The target is a GIY-YIG domain-containing protein from the Patescibacteria group.

Target sequence: MPRILTWSSLQLLESSIIDNLPQEAGVYRLSYKSADGPYYVFYVGQADNIRERLTQHLNGINTNPCVTTYIKNLKCYFVYTLIAESNLRKDIERTNYDHFKPKCNVQMPAGNFIDINYN

Starting nanobody, numbered sequentially along the chain: QVQLVESGGGLVQAGGSLRLSCAASGRTDGVFTMGWFRQAPGKERDIVAAINLILGTTYYADSVKGRFTISRDNAKNTVYLQMNSLKPEDTAVYYCNASFSFGFSFSGSDSWGQGTQVTVSS

This is the structural model for those sequences.
């Protein structure tokens, strides 16, 4: 059976929403909405403080140019799950990477595959 | 580093058709726009067509509108140029370009293919 994670609802990547996030450790995905179809995940990550990390992405701070290009040119969204334990965050990040094959993750994240839910 | 491999050039009679392909490989994470340029002897390299790989929006030079169609296959990291109703004036070396720009802004420092010859005889 997959490990059951509590994923947030899909949220718009903007300061008013990010400013209300908990300052806690977690794993997140960034996506954009295609005109004709679903949301596409373009970046996956994990952080000791998801509010701080998402703020950095929104403002183009310590963020790779691929992610910055999406955020500057498209309406972007995120989901997250709060995970306090560092090794589990790395495993979830790696599992998201393998599942979504996001364009902007240049290097494969550290961590091992684990069976999880994605929604 | 992005490597671009063009194919599909050749000799064709006026009024004929050709389809050019450009396959991208390597570090394509930063590539958001691809395009086709052409250079006839003694002339500057000019844009022919371009496509945004995320949005699918396109640009065409006036001289090719209605005759040429650019398209993409993102699963294969490949763009195509379908060239119909070819004229002797279309004779040139055609180059593929891959750009990190989200818009249609191209430079010599982008990634460029080796070029493929298209020759249209009268």
């Amino acid at each position: 059976m997959p490990r059951i994670l509590t994923w947030s609802s899909l949220q718009l990547l903007e300061s008013s929403i990010i400013d209300n996030l908990p300052q806690e450790a977690g794993v997140y995905r960034l996506s954009y909405k295609s005109a004709d179809g679903p949301y596409y995940v373009f970046y996956v990550g994990q952080a000791d403080n998801i509010r701080e990390r998402l703020t950095q992405h929104l403002n183009g701070i310590n963020t790779n140019p691929c992610v910055t290009t999406y955020i500057k040119n498209l309406k972007c969204y995120f989901v997250y799950t709060l995970i306090a334990e560092s090794n589990l965050r790395k495993d979830i990040e790696r599992t998201n990477y393998d599942h979504f094959k996001p364009k902007c993750n240049v290097q494969m994240p550290a961590g091992n595959f684990i069976d999880i839910n994605y929604n | 580093q992005v490597q671009l491999v063009e194919s599909g050039g050749g000799l064709v009679q006026a009024g004929g058709s050709l389809r050019l392909s450009c396959a991208a490989s390597g570090r394509t994470d930063g590539v958001f726009t691809m395009g086709w340029f052409r250079q006839a002897p003694g002339k500057e390299r000019d844009i022919v067509a371009a496509i945004n790989l995320i949005l699918g929006t396109t640009y065409y030079a006036d001289s090719v509108k209605g005759r040429f169609t650019i398209s993409r296959d993102n699963a294969k990291n490949t763009v195509y140029l379908q060239m119909n109703s070819l004229k002797p004036e279309d004779t040139a070396v055609y180059y593929c370009n891959a750009s990190f720009s989200f818009g249609f802004s191209f430079s010599g420092s982008d990634s460029w293919g080796q070029g493929t010859q298209v020759t249209v005889s009268s």

All structures here are computed models, and their binding effects are predicted rather than measured.

The first round makes two mutations in the binder, I to V at position 54 in CDR2 and G to K at position 103 in CDR3. The variant shows improved predicted binding to the target. The original I54 rests against target Y32, Y70 and K103. Valine, shorter by one carbon, stays against the tyrosines and gives up the lysine, so a smaller branched side chain appears sufficient for this aromatic patch. Binder position 103 makes no consistent contact with the target as either glycine or lysine. The contacts do not explain the gain, and neither mutation can be credited alone. Both are carried forward into the baseline, the best design so far.

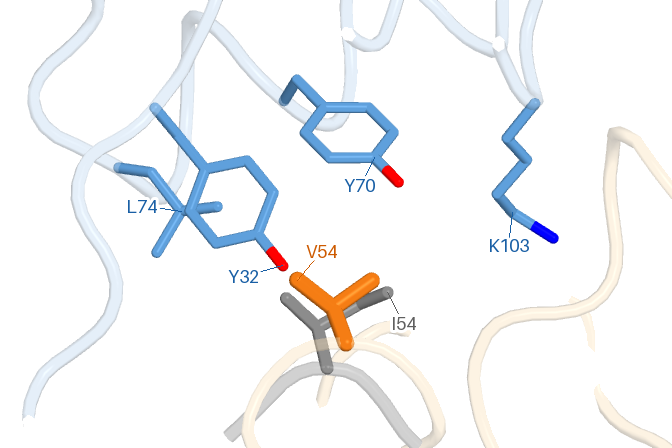
The I to V mutation at position 54, with the old side chain in gray, the new one in orange, and target Y32, Y70, L74 and K103 in blue. Dashes in these pictures mark polar contacts in a single prediction; some don't hold up in repeat predictions, and the text doesn't count them.

The second round pairs D to Q at position 29 in CDR1 with F to Y at position 102 in CDR3. If these mutations are applied to the binder, binding is predicted to fall steeply. In the baseline, D29 lies against target V106, while the F102 ring covers target T69 and N73 on a helix and L74 just beyond it. The variant cannot be placed reliably on the target, so there are no new contacts to compare, and this round alone cannot divide the loss between the mutations. Neither is kept.

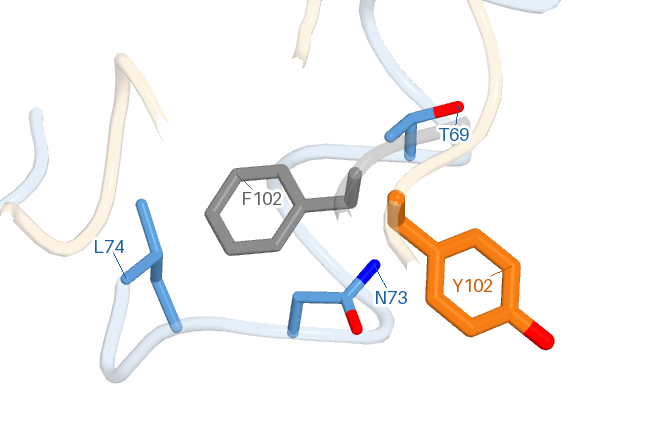
The F to Y mutation at position 102, beside target T69, N73 and L74.

The third round changes F to P at position 102. Predicted binding by this variant trails far behind that of the baseline. The model finds no dependable binding arrangement. Proline lacks the reach and broad face that phenylalanine offers to target T69, N73 and L74, and it also restricts the backbone. Lost nonpolar contact or a reshaped CDR3 could each account for the result, and the baseline stands.

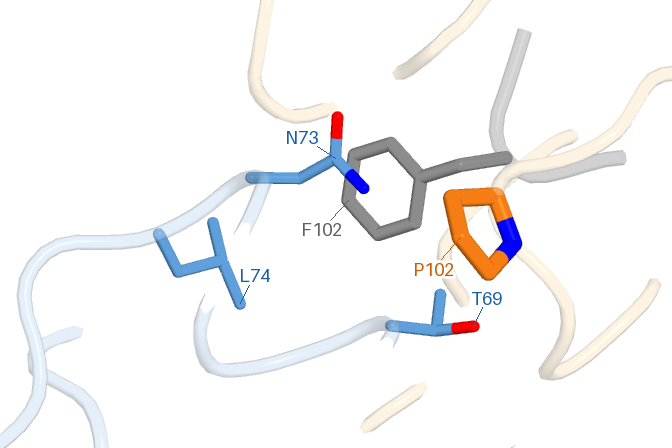
The F to P mutation at position 102, with target T69, N73 and L74.

The fourth round combines D to G at position 29 with F to D at position 102. With both in place, the binder is predicted to underperform the baseline by a wide margin. Its position on the target becomes uncertain. Glycine removes the side chain that met target V106 and may loosen CDR1, while aspartate puts a small charged group where a ring lay against target L74 and its neighbors. Either could be costly, and both are discarded.

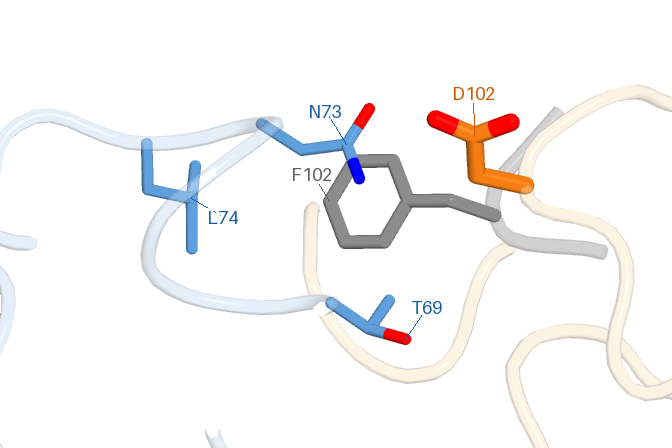
The F to D mutation at position 102, with the variant laid onto the earlier design's pose near target T69, N73 and L74.

The fifth round makes F to Y at position 102 on its own. In brief, the mutation seems to hurt predicted binding severely. The contacts of F102 with target T69, N73 and L74 give way to an interface that cannot be modelled with confidence. Tyrosine differs only by a hydroxyl at the tip of the ring, which may lack room or a hydrogen-bonding partner to repay the cost of leaving water. This mutation is therefore enough to produce a loss like that of the second round, and the effect of glutamine at position 29 remains unknown. F102 stays.

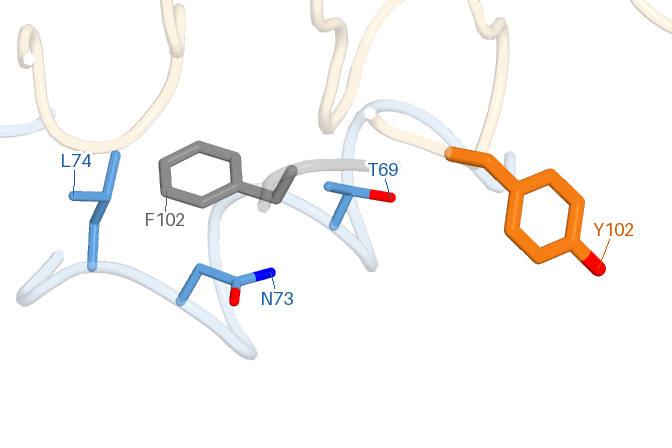
The F to Y mutation at position 102, superimposed on the earlier design's pose beside target T69, N73 and L74.

The sixth round changes F to G at position 32 in CDR1. The variant shows greatly reduced predicted binding to the target. Binder F32 spans target C66, T69 and Y70 on the helix and K103 in a loop, bridging segments that are distant in sequence. Glycine leaves no side chain to fill that space, and no trustworthy bound arrangement emerges. The ring probably serves as an anchor, although added backbone flexibility may contribute to the loss. The baseline is unchanged.

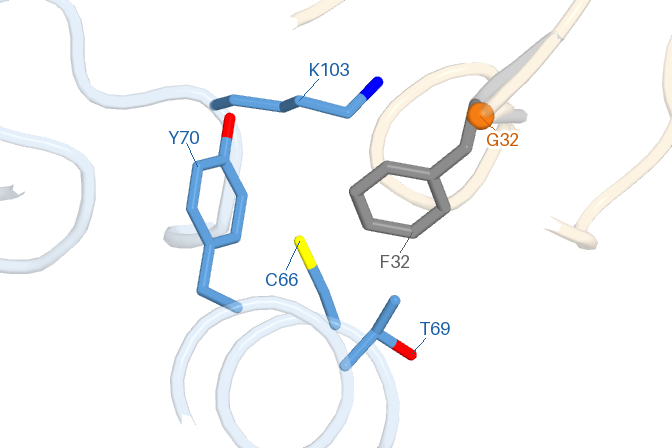
The F to G mutation at position 32, laid onto the earlier design's pose among target C66, T69, Y70 and K103.

The seventh round makes F to D at position 102 alone. If this mutation is applied, binding is expected to drop sharply. The variant has no well-defined placement on the target. A carboxylate is short and strongly hydrated, a poor substitute for a ring lying over target T69, N73 and L74, none of which offers a positive charge. The loss in the fourth round thus needs no contribution from glycine at position 29. The mutation is dropped.

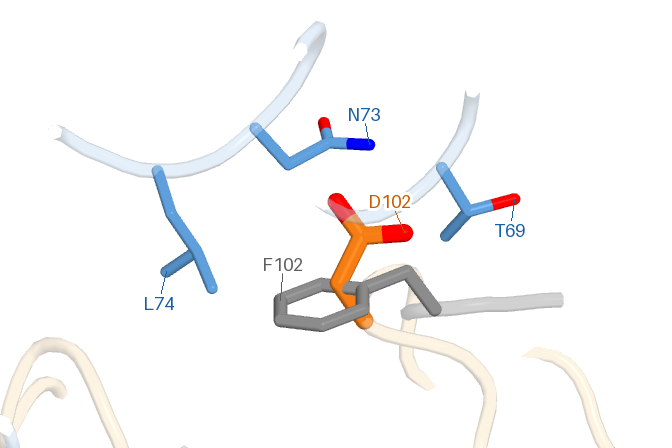
The F to D mutation at position 102, near target T69, N73 and L74.

The eighth round changes V to I at position 31 in CDR1. With isoleucine in place, the binder roughly matches the baseline in predicted binding. Both residues form a hydrogen bond to target K103 through their main chain. Such a bond can survive a conservative change of side chain, and the extra carbon finds no new contact, which plausibly explains the flat result. The baseline keeps V31.

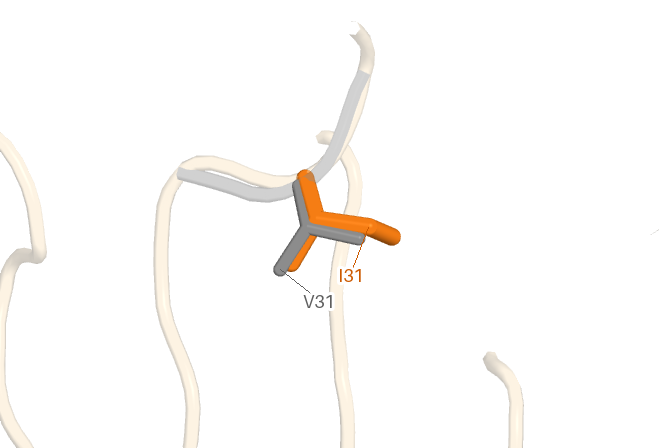
The V to I mutation at position 31, with no target residue close enough to be drawn.

The ninth round changes G to Y at position 30 in CDR1. Predicted binding by this variant surpasses that of the baseline. G30 has no lasting contact with the target, whereas Y30 settles against target P65 and C66 at the start of the helix. Aromatic faces pair well with proline rings and sulfur-containing side chains, so the gain likely comes from covering a nonpolar surface that glycine cannot reach. Y30 joins the baseline.

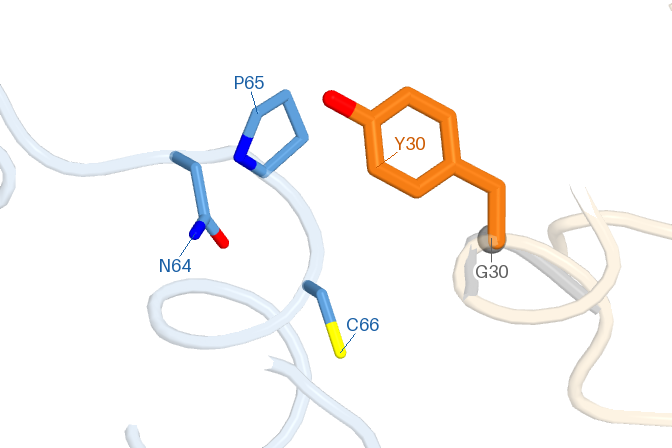
The G to Y mutation at position 30, beside target N64, P65 and C66.

The tenth round changes D to N at position 29. In short, the mutation seems to help predicted binding. In the current baseline, D29 only grazes target C66, K103 and V106. N29 sits against target V106, forms a hydrogen bond from its own backbone to target K103, and uses its side chain to bond with that lysine's backbone. Asparagine is nearly the same size as aspartate, but its amide can donate a hydrogen bond, which a carboxylate cannot. A nearby lysine might seem to call for an acid, yet here pairing with the main chain appears to matter more than charge. N29 is carried forward.

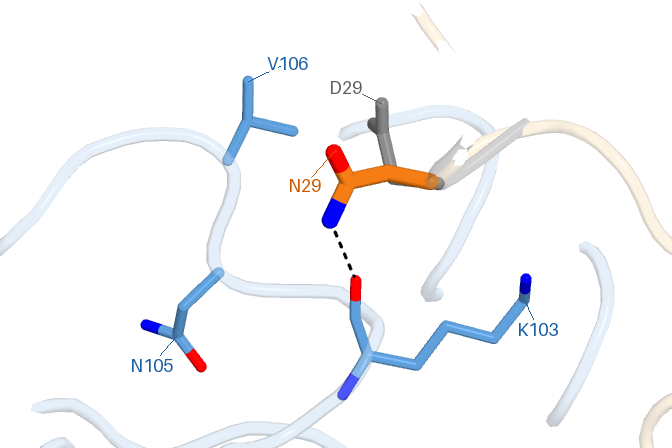
The D to N mutation at position 29, with target K103, N105 and V106.

The eleventh round changes F to Y at position 32 of the binder. The variant shows much weaker predicted binding than the baseline. The new ring still meets target C66, T69, Y70 and K103, but binder T28 and N29 lose their backbone hydrogen bonds to target K103. Accommodating the hydroxyl may shift CDR1 enough to break them. A residue can thus keep all its own partners while its neighbors lose theirs. F32 is retained.

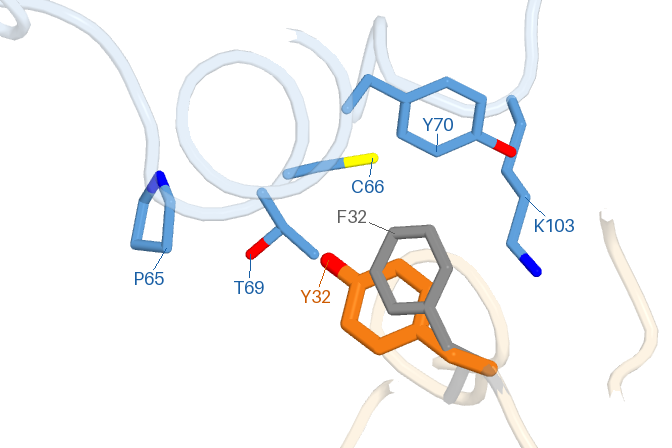
The F to Y mutation at binder position 32, among target P65, C66, T69, Y70 and K103.

The twelfth round combines N to Y at position 29 with V to I at position 54. If both are applied, modelled binding goes down steeply. Y29 keeps its main-chain bond to target K103 and lies against that residue and target V106, but the amide's bond to the target backbone is gone. Next door, binder Y30 loses touch with target C66 and V106. I54 regains contact with target K103 while preserving what V54 has in this baseline, a backbone hydrogen bond to target Y32 and contact with target Y32 and Y70. Crowding of CDR1 by the new ring is a reasonable reading, though the two mutations are not separated. Neither is kept.

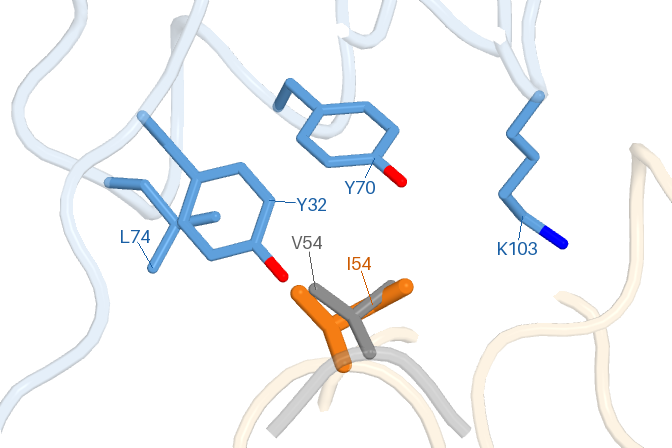
The V to I mutation at position 54, beside target Y32, Y70, L74 and K103.

The thirteenth round pairs V to A at position 54 with F to W at position 102. Predicted binding by this variant trails that of the baseline. A54 holds the backbone bond to target Y32 and still touches target Y70, but no longer nestles against the former. W102 covers target T69, N73 and L74 as phenylalanine does, while binder N29 loses its backbone bond to target K103. The decline is milder than with the other replacements of F102, consistent with a preference for a large, mostly nonpolar ring. The cost could come from the smaller alanine, the bulkier tryptophan or both, and the baseline stands.

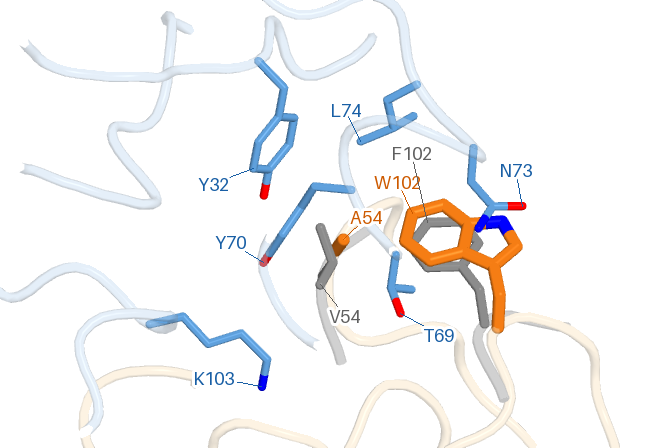
The F to W mutation at position 102 and V to A at position 54, with target Y32, T69, Y70, N73, L74 and K103.

The fourteenth round changes Y to S at position 30. With serine in place, the binder is predicted to underperform the baseline. Y30 lies across target P65, C66 and V106, whereas S30 makes no sustained contact, and the backbone bond from binder N29 to target K103 also disappears. Since both glycine and serine fare worse than tyrosine, the ring probably supplies useful surface and may help steady the adjacent main chain. Y30 remains.

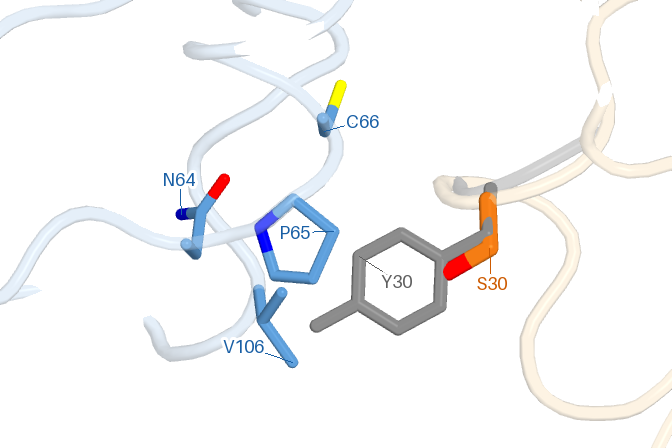
The Y to S mutation at position 30, near target N64, P65, C66 and V106.

The fifteenth round changes F to W at position 32. Put briefly, the mutation seems to hurt predicted binding badly. W32 reaches the same target residues as F32, namely C66, T69, Y70 and K103. However, binder N29 and Y30 both come away from target V106, and binder V54 loses its backbone bond to target Y32. The larger indole may act as a wedge that disturbs CDR1 and CDR2 together. With glycine and tyrosine also faring far worse, the site appears closely fitted to phenylalanine, which is kept.

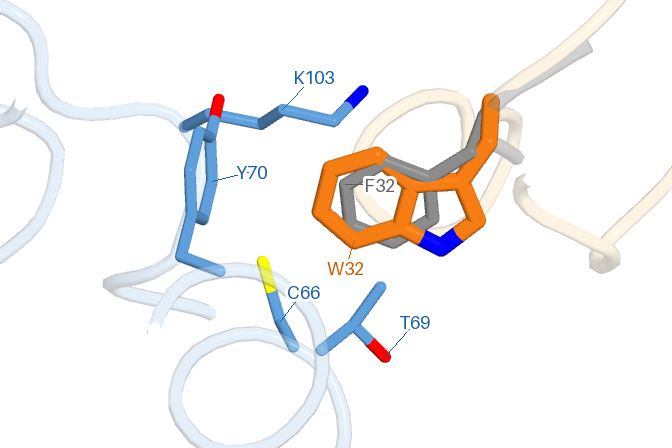
The F to W mutation at position 32, among target C66, T69, Y70 and K103.

The best design overall is the baseline established in the tenth round. It carries D to N at position 29, G to Y at position 30, I to V at position 54 and G to K at position 103. Its predicted binding is far better than that of the starting nanobody, and its interface is modelled with confidence.

Final sequence: QVQLVESGGGLVQAGGSLRLSCAASGRTNYVFTMGWFRQAPGKERDIVAAINLVLGTTYYADSVKGRFTISRDNAKNTVYLQMNSLKPEDTAVYYCNASFSFKFSFSGSDSWGQGTQVTVSS

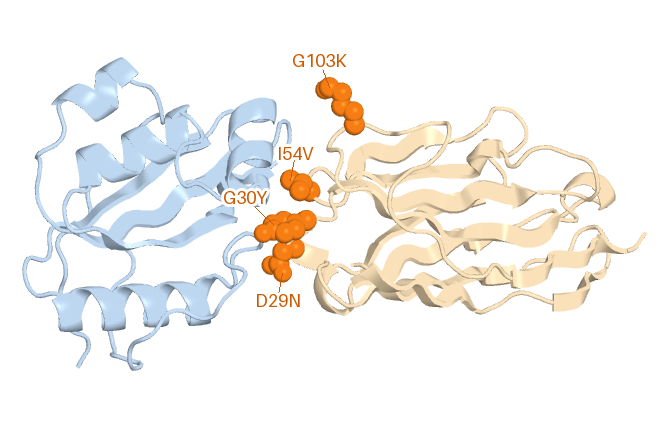
The whole final complex, with the target in pale blue, the binder in pale orange, and the side chains that differ from the start as orange spheres.

Against this target, the predictions favor a binder that lays aromatic rings along the helix from P65 to N73 and makes hydrogen bonds to the loop bearing K103. Phenylalanine is preferred at binder position 32, between that helix and loop, and at position 102, over target T69, N73 and L74. Position 30 benefits from a ring such as tyrosine that reaches target P65, C66 and V106. Position 29 favors the small neutral amide of asparagine, which bonds to the backbone of target K103 while the main chain of binder T28, N29 and V31 engages the same residue. Position 31 accepts either valine or isoleucine.

In CDR2, the favored design sets a compact nonpolar V54 against target Y32 and Y70, with binder L55 against target L74. The case for valine is less certain because position 54 never changes alone, and the same holds for the binder's K103, which has no steady partner. The predictions argue against charge, proline or an added hydroxyl at position 102, against removing, enlarging or hydroxylating the ring at position 32, and against very small residues at position 30. More tentatively, they disfavor bulk at position 29. Throughout, they favor side chains that fill their own site while leaving the neighboring backbone hydrogen bonds intact.